The target, a methylated-DNA--protein-cysteine methyltransferase from Thermotogota: MDCGFVSTKIGFVSVYVERGAVTRIEFAKKCEGKVSSEILKQLEQYFEGKRKTLDFPVRFSGTEFQKKVWNELRKIPYGKTVSYGELARKLNTSPRAIGQALKANPLPVYFPCHRVVAKGSIGGFSGGLEWKKMLLELERCNL

The starting design, a 74-residue minibinder: QQQEEDEDEDIYYPSPAQRIYFRLQRIVYRIIENFKKRNGDPEETRRLYDYLMRQLYAFMDRLEREEERRRRQQ

Predicted complex (target, then binder):
């Protein structure tokens, strides 16, 4: 299996690749394998605060609605956030439906679901709130 | 089953409007870096960033609506 990992100040992030494209990103996991140096370089640079965009090839599946939500996430700029309500209004759906689609995101960071927060609070995160806080702080400090 | 269109299964393929948007985002990041080097005021840098990204977001909405309109006129 083609997989790799990068180190961050709070743990490992693993990346899984099929036929040259990333299919999954997971927090707090280490996978020792072989992955292109370009994919690892981009992730390392992001977690070092030196890169704001990820443009490696990806493969993923999901419902039409899930893909619509995930694609909309990529429009949220580095270091900024939107609320579940704002995103729900944009996509003509409910904040609950947004939350469910974000939980299903196979490629966090690439599809930056951490940039969606509740009004007045950080909200949830399938990787755990520690990781969401770290991602938000990283982006705030390195804008 | 075996003859499904391959874009959703093989490689993520951003729309033409999204590709333009991402290129313009990178330009904004460069503008902000240059502004920081010349001015150094964090608050003004943040205001400029917010302004530029707001304009870019509005532009993207117009592009996406135009792409949808063209598709429906097939």
């Amino acid at each position: 299996m083609d997989c790799g990992f990068v180190s961050t100040k709070i743990g490992f992030v693993s990346v899984y690749v099929e036929r040259g494209a990333v299919t999954r990103i997971e927090f707090a996991k280490k996978c020792e394998g072989k992955v292109s140096s370009e994919i690892l370089k981009q992730l390392e640079q992001y977690f070092e605060g030196k890169r704001k965009t990820l443009d490696f090839p990806v493969r993923f599946s999901g419902t039409e609605f899930q893909k619509k939500v995930w694609n909309e996430l990529r429009k949220i700029p580095y270091g900024k956030t939107v609320s579940y309500g704002e995103l729900a209004r944009k996509l003509n759906t409910s904040p609950r439906a947004i939350g469910q689609a974000l939980k299903a995101n196979p490629l966090p960071v690439y599809f930056p679901c951490h940039r969606v927060v509740a009004k007045g609070s950080i909200g949830g995160f399938s990787g755990g709130l520690e990781w969401k806080k770290m991602l938000l702080e990283l982006e705030r400090c390195n804008l | 089953q075996q003859q499904e269109e391959d874009e959703d299964e093989d490689i993520y393929y951003p729309s033409p409007a999204q590709r333009i948007y991402f290129r313009l985002q990178r330009i904004v990041y460069r503008i902000i870096e240059n502004f920081k080097k010349r001015n150094g005021d964090p608050e003004e840098t943040r205001r400029l960033y917010d302004y530029l990204m707001r304009q870019l977001y509005a532009f993207m909405d117009r592009l996406e609506r135009e792409e949808e309109r063209r598709r429906r006129q097939q």

The site combined helical target residues, including Asn71, Arg74, Lys75 and Lys90, with loops carrying Arg19, Lys52, Val58 to Phe60, Pro77 to Lys80, and Leu143. The binder met this lysine- and arginine-rich surface with an acidic loop and two helices.

All structures here were predicted, and binding effects were computed from them, not measured. Each mutant was built on the baseline, the best design up to that point, and compared with it.

## Mutant 1: Tyr12 and Asp50

With tyrosine 12 to lysine and aspartate 50 to glutamate, the binder likely ranked below the baseline. Its loop residue Tyr12 had rested against the target's Val58, Phe60, Asn71 and Tyr110, hydrogen-bonding to Asn71 and the Val58 backbone. Lysine held none of this. Glu50 kept the salt bridge to the target's Lys80, making the lost ring the likelier cause.

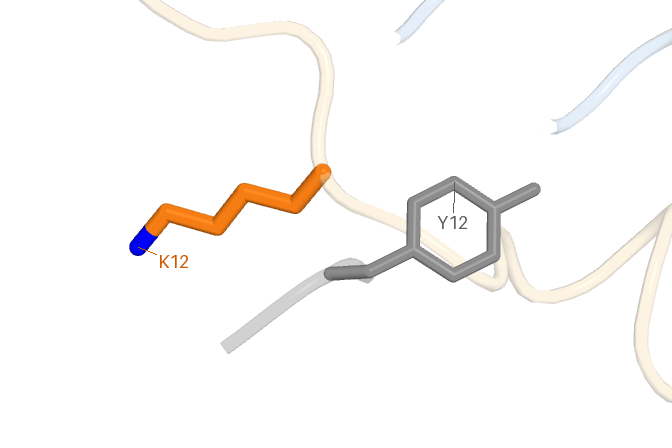
Tyrosine 12 to lysine, with the old binder overlaid on the new pose (old side chain gray, new orange; target residues, blue in other close-ups, are too distant to appear). These views use one predicted model apiece and draw its polar contacts as dashes; the text goes by what most predictions agree on, which may be fewer bonds.

## Mutant 2: Asp50

Predicted binding after aspartate 50 to histidine was worse than the baseline's. Histidine, usually uncharged, could not replace the second helix's salt bridge to the target's Lys80, and the binder's Tyr49 also slipped off that lysine.

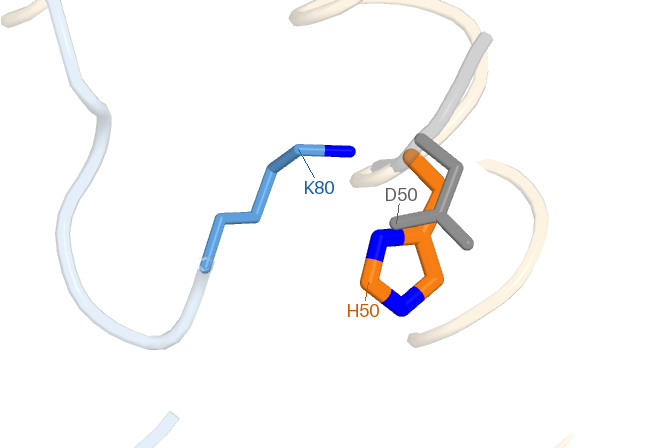
Aspartate 50 to histidine, beside the target's Lys80.

## Mutant 3: Glu33

Changing glutamate 33 to glutamine left predicted affinity about the same, and the baseline stayed. The first helix lost a salt bridge to the target's Lys52, while the binder's Asp8 gained one to Arg19, perhaps compensating.

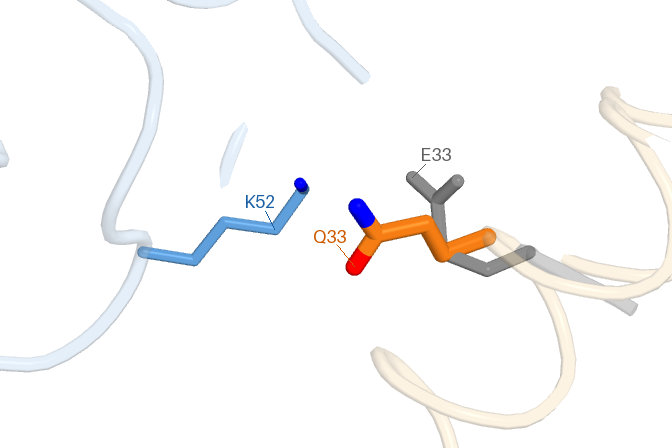
Glutamate 33 to glutamine, with the target's Lys52.

## Mutant 4: Phe22 and Met60

With phenylalanine 22 to lysine and methionine 60 to tryptophan, the binder was predicted to rank below the baseline. Phe22 had lain against the target's Arg74. Lysine reached the target's Asp55 but put a positive charge beside that arginine, a plausible penalty. Trp60 gained contact with the target's Lys75, though its own effect was not isolated.

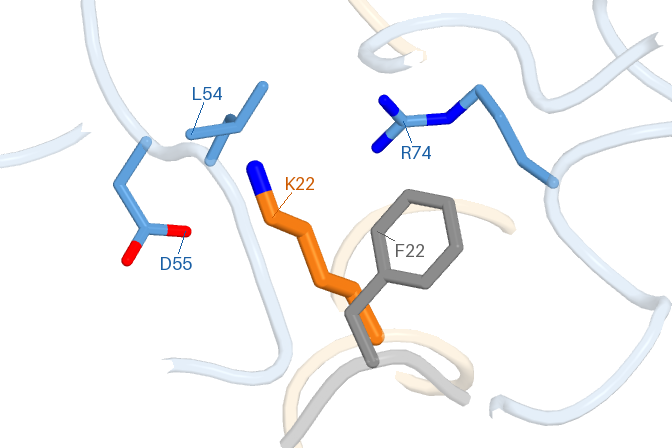
Phenylalanine 22 to lysine, near the target's Leu54, Asp55 and Arg74.

## Mutant 5: Tyr29 and Glu64

After tyrosine 29 to methionine and glutamate 64 to aspartate, modelled binding was far worse. Tyr29 had nestled against the target's Lys52, Thr53 and Tyr78, bonding to the Tyr78 backbone, and Glu64 had paired with its Lys75. The mutant could not be placed reliably, so its contacts offered no explanation.

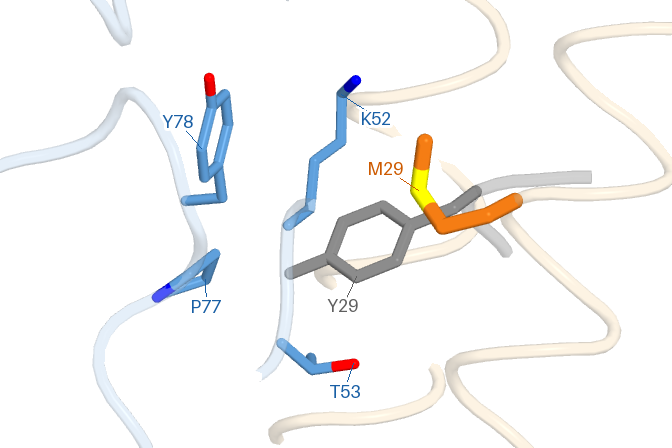
Tyrosine 29 to methionine, with the target's Lys52, Thr53, Pro77 and Tyr78.

## Mutant 6: Gln25 and Lys36

As a result of glutamine 25 to phenylalanine and lysine 36 to phenylalanine, predicted affinity dropped sharply. Gln25 had grazed the target's Arg74, Lys75 and Pro77, and Lys36 had hydrogen-bonded to its Leu143 backbone. Crowding or the loss of that bond might explain the drop, but the mutant's placement was too uncertain to tell.

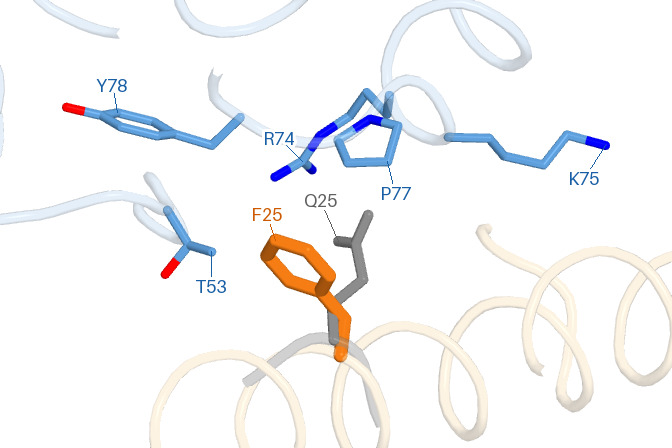
Glutamine 25 to phenylalanine, overlaid on the earlier pose near the target's Arg74, Lys75 and Pro77.

## Mutant 7: Phe22 and Tyr29

With phenylalanine 22 to glutamine and tyrosine 29 to tryptophan, the binder likely fell below the baseline. Gln22 only brushed the target's Arg74. Trp29 touched the target's Lys52, Tyr78 and Leu143, but gave up Thr53 and the hydrogen bond to Tyr78. Either substitution could have been costly.

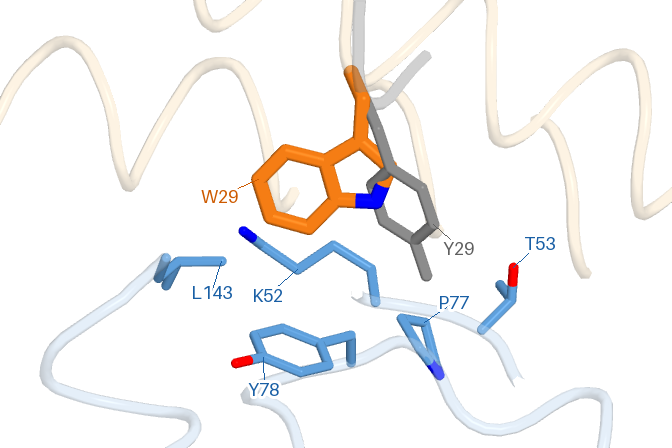
Tyrosine 29 to tryptophan, among the target's Lys52, Tyr78 and Leu143.

## Mutant 8: Tyr57

Predicted binding after tyrosine 57 to glutamine was better, and this became the baseline. On the second helix, tyrosine had leaned on the target's Lys75 and hydrogen-bonded to its Glu72 and Lys90, whereas glutamine merely skimmed Lys75. The binder's Glu64 also no longer sat close to Glu72, so eased repulsion may have outweighed the lost contacts.

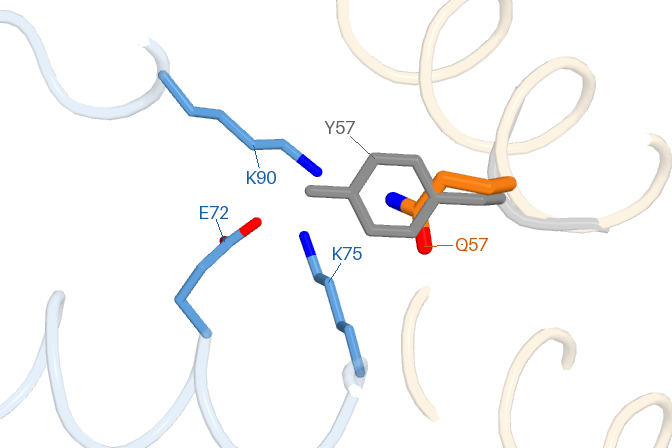
Tyrosine 57 to glutamine, with the target's Glu72, Lys75 and Lys90.

## Mutant 9: Glu9 and Gln18

With glutamate 9 to glycine and glutamine 18 to methionine, predicted affinity rose, and both were carried forward. Gln18 had just grazed the target's Asn71, while methionine lay against Lys75, whose hydrocarbon stem suits a nonpolar partner. Glu9 had lacked a lasting contact. Glycine came near the target's Arg59 to Ser61, and its flexibility perhaps allowed the new backbone hydrogen bond between binder Asp10 and target Phe60. The credit could not be divided.

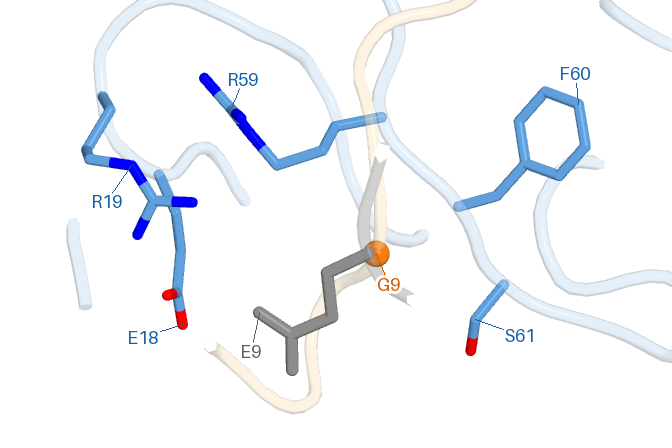
Glutamate 9 to glycine, near the target's Arg19, Arg59, Phe60 and Ser61.

## Mutant 10: Asp10

With aspartate 10 to glycine, the binder likely ranked alongside the baseline, which was kept. The backbone bond to the target's Phe60 disappeared, but the binder's Gly9 formed one with Arg59, suggesting the loop had more than one way to attach.

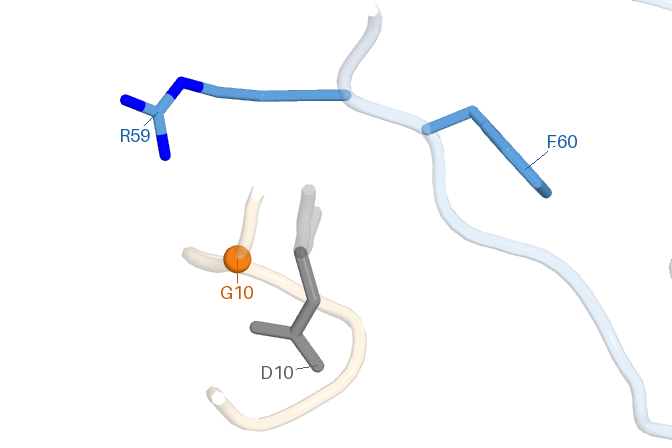
Aspartate 10 to glycine, beside the target's Arg59 and Phe60.

## Mutant 11: Tyr29

Modelled binding after tyrosine 29 to phenylalanine was worse. The ring still met the target's Lys52, Thr53 and Tyr78, but without a hydroxyl it could not bond to the Tyr78 backbone. This single substitution pointed to that hydrogen bond as valuable in itself.

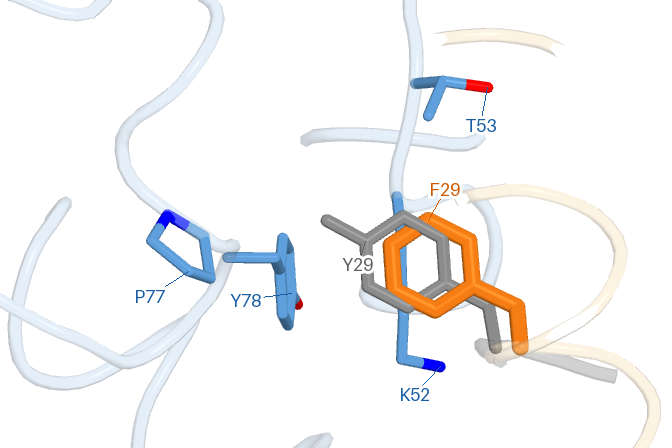
Tyrosine 29 to phenylalanine, against the target's Lys52, Thr53 and Tyr78.

## Mutant 12: Tyr21 and Tyr29

As a result of tyrosine 21 to aspartate and tyrosine 29 to asparagine, much predicted affinity was lost. Tyr21 had rested on the target's Lys75 and bonded to its backbone, but aspartate held nothing. Asn29 retained only the target's Lys52, and the binder shifted. Short side chains apparently could not span the gaps that the first helix's tyrosines had filled.

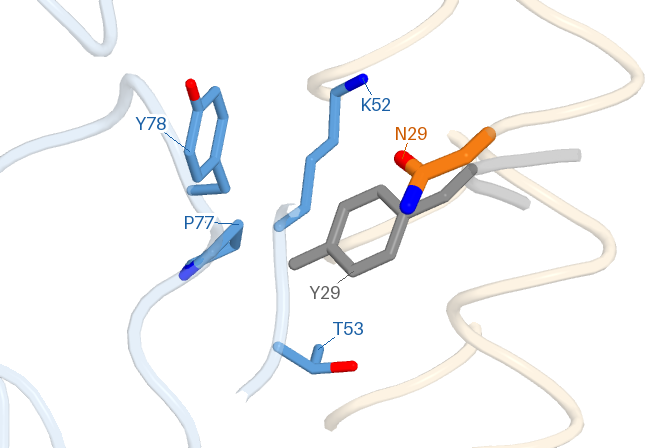
Tyrosine 29 to asparagine, with the target's Lys52, Thr53 and Tyr78.

## Mutant 13: Asp6 and Asp61

With aspartate 6 to alanine and aspartate 61 to asparagine, the binder was predicted to tie with the baseline, and neither was adopted. Salt bridges to the target's Arg19 and Lys90 were lost, along with Asp6's unfavorable closeness to its Glu18. Exposed charge pairs compete with water and may have contributed little here.

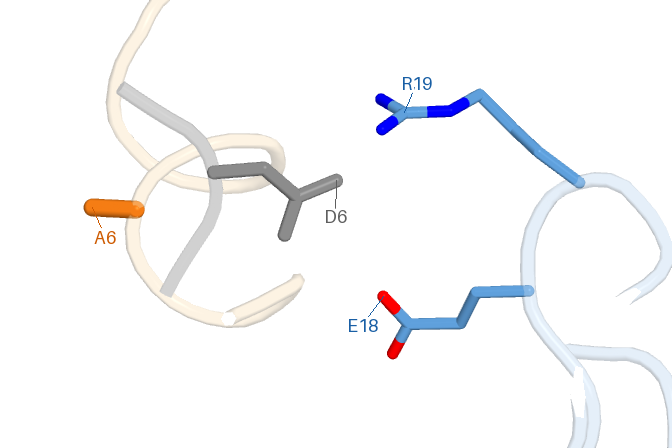
Aspartate 6 to alanine, near the target's Glu18 and Arg19.

## Mutant 14: Asp8 and Glu33

After aspartate 8 to arginine and glutamate 33 to tryptophan, predicted binding was on par with the unchanged baseline. Asp8 had paired with the target's Arg19 and Arg59 while sitting near its Glu18, and Glu33 by now hardly reached its Lys52. Neither replacement engaged the target. The loop again traded its backbone bond with Phe60 for one with Arg59.

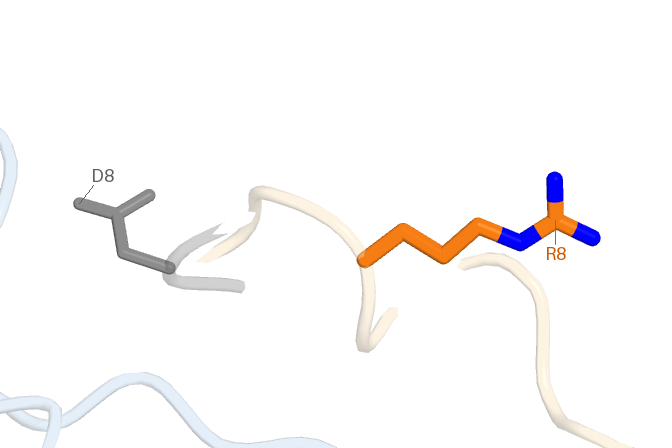
Aspartate 8 to arginine, with the old binder overlaid on the new pose and no target residue close enough to draw.

## Mutant 15: Asp10 and Phe22

Changing aspartate 10 to asparagine and phenylalanine 22 to histidine neither raised nor lowered predicted affinity appreciably, so the baseline stood. Asn10 lost the backbone bond to the target's Phe60. His22 still lay against the target's Arg74, suggesting that another flat ring could serve there.

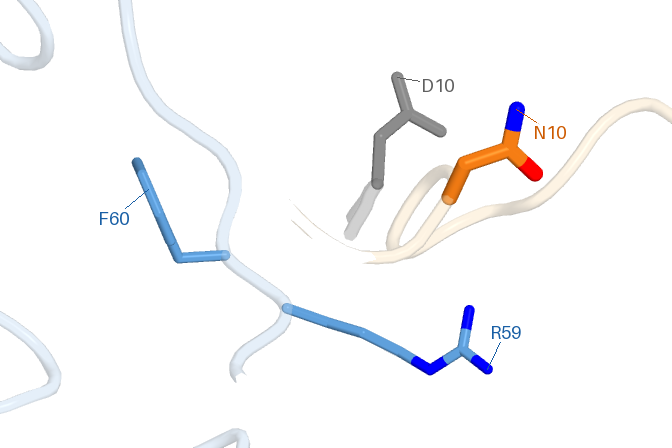
Aspartate 10 to asparagine, beside the target's Arg59 and Phe60.

## Mutant 16: Asp10

With aspartate 10 to glutamate, the binder likely ranked level with the baseline and did not replace it. The bond to the target's Phe60 survived, as might be expected of a contact between backbones.

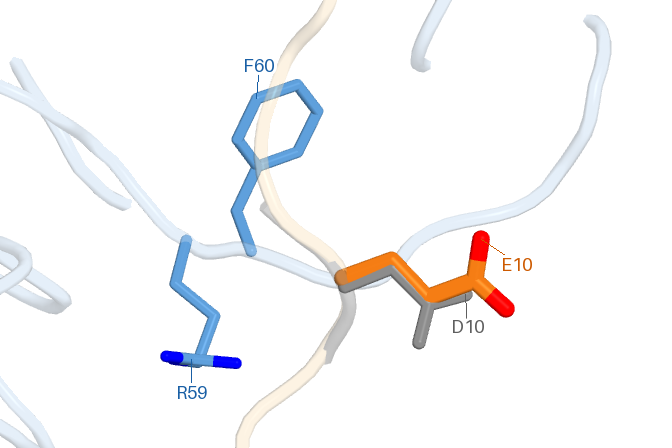
Aspartate 10 to glutamate, next to the target's Arg59 and Phe60.

## Mutant 17: Met18

Computed binding after methionine 18 to isoleucine was worse. Both residues touched the target's Lys75, but the binder's Asp10 lost its bond to Phe60. Other mutants had tolerated that loss, so the contacts did not fully explain this one. The shorter, branched side chain may have fitted less well.

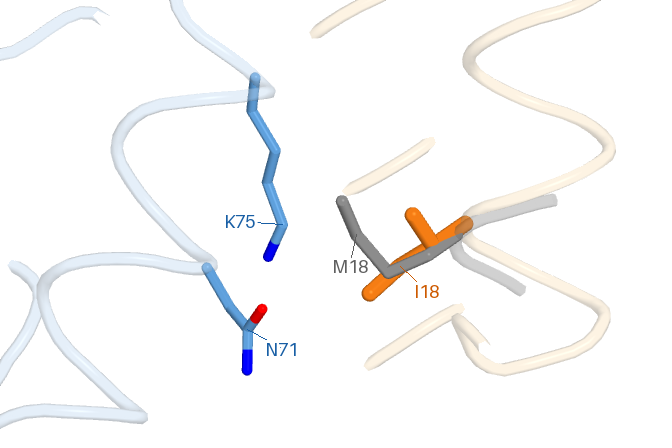
Methionine 18 to isoleucine, with the target's Asn71 and Lys75.

## Mutant 18: Asp10 and Arg46

As a result of aspartate 10 to phenylalanine and arginine 46 to glutamate, predicted affinity fell steeply. Phe10 kept the backbone bond to the target's Phe60. Position 46 left the target's Leu143 for a salt bridge with Lys80, and the binder's Asp61 lost Lys90. Position 10's earlier tolerance cast suspicion on Glu46, although nothing as bulky as phenylalanine had been tried at 10.

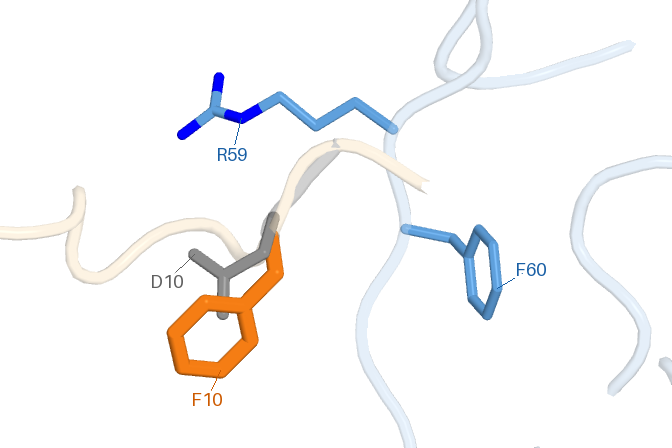
Aspartate 10 to phenylalanine, beside the target's Arg59 and Phe60.

## Mutant 19: Gln25 and Met60

With glutamine 25 to methionine and methionine 60 to leucine, the binder likely ranked above the baseline, and both were kept. Each original residue had made only glancing contact. Met25 now settled against the target's Pro77, and Leu60 against its Lys75. Better nonpolar packing was a plausible reason, though neither substitution was tested alone.

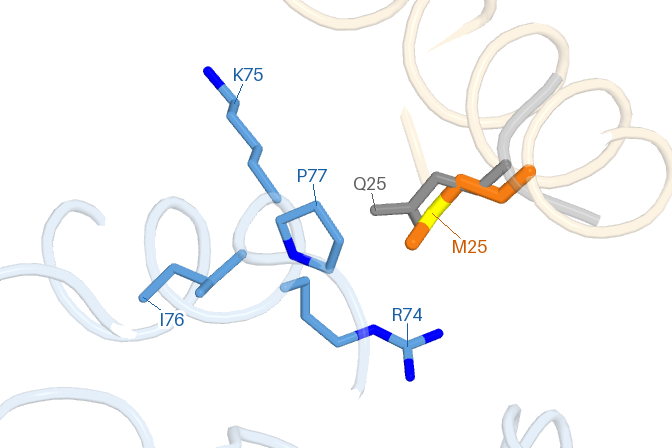
Glutamine 25 to methionine, beside the target's Arg74, Lys75, Ile76 and Pro77.

## What the target wants

Mutant 19 was the best design, predicted with a confident interface to bind far better than the start. It carried Gly9, Met18, Met25, Gln57 and Leu60.

Its sequence: QQQEEDEDGDIYYPSPAMRIYFRLMRIVYRIIENFKKRNGDPEETRRLYDYLMRQLQAFLDRLEREEERRRRQQ

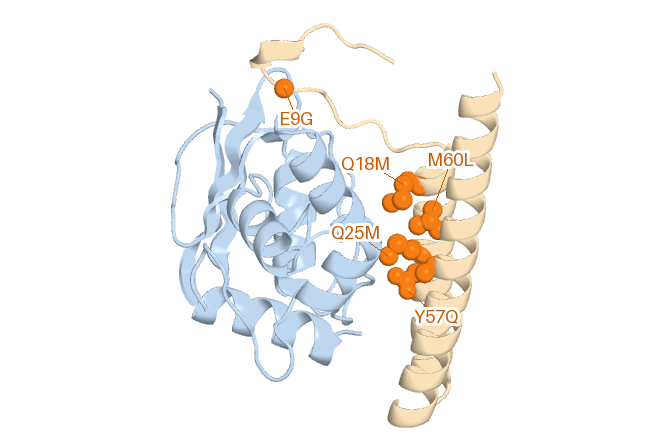
The final complex, with the target pale blue, the binder pale orange and the side chains changed from the start as orange spheres.

The predictions favored tyrosines that both pack and hydrogen-bond. The evidence was clearest for binder Tyr29 at the target's Tyr78. Binder Tyr12 and Tyr21, changed only in double mutants, appeared to do similar work at Asn71 and Lys75.

Around the target's Arg74, Lys75 and Pro77, the models favored methionine at binder positions 18 and 25, leucine at 60 and a flat ring at 22. Position 57 did better with glutamine, which in the final model bonded to the Lys75 backbone and lay against Pro77. An acid at binder position 50, facing Lys80, seemed worth keeping, while those at 6, 8, 10, 33 and 61 looked replaceable.

The predictions argued against removing Tyr29's hydroxyl, isoleucine at 18 and histidine at 50. Less certainly, they warned against a positive charge facing the target's Arg74, and against replacing the binder's Lys36 or Arg46 near Leu143.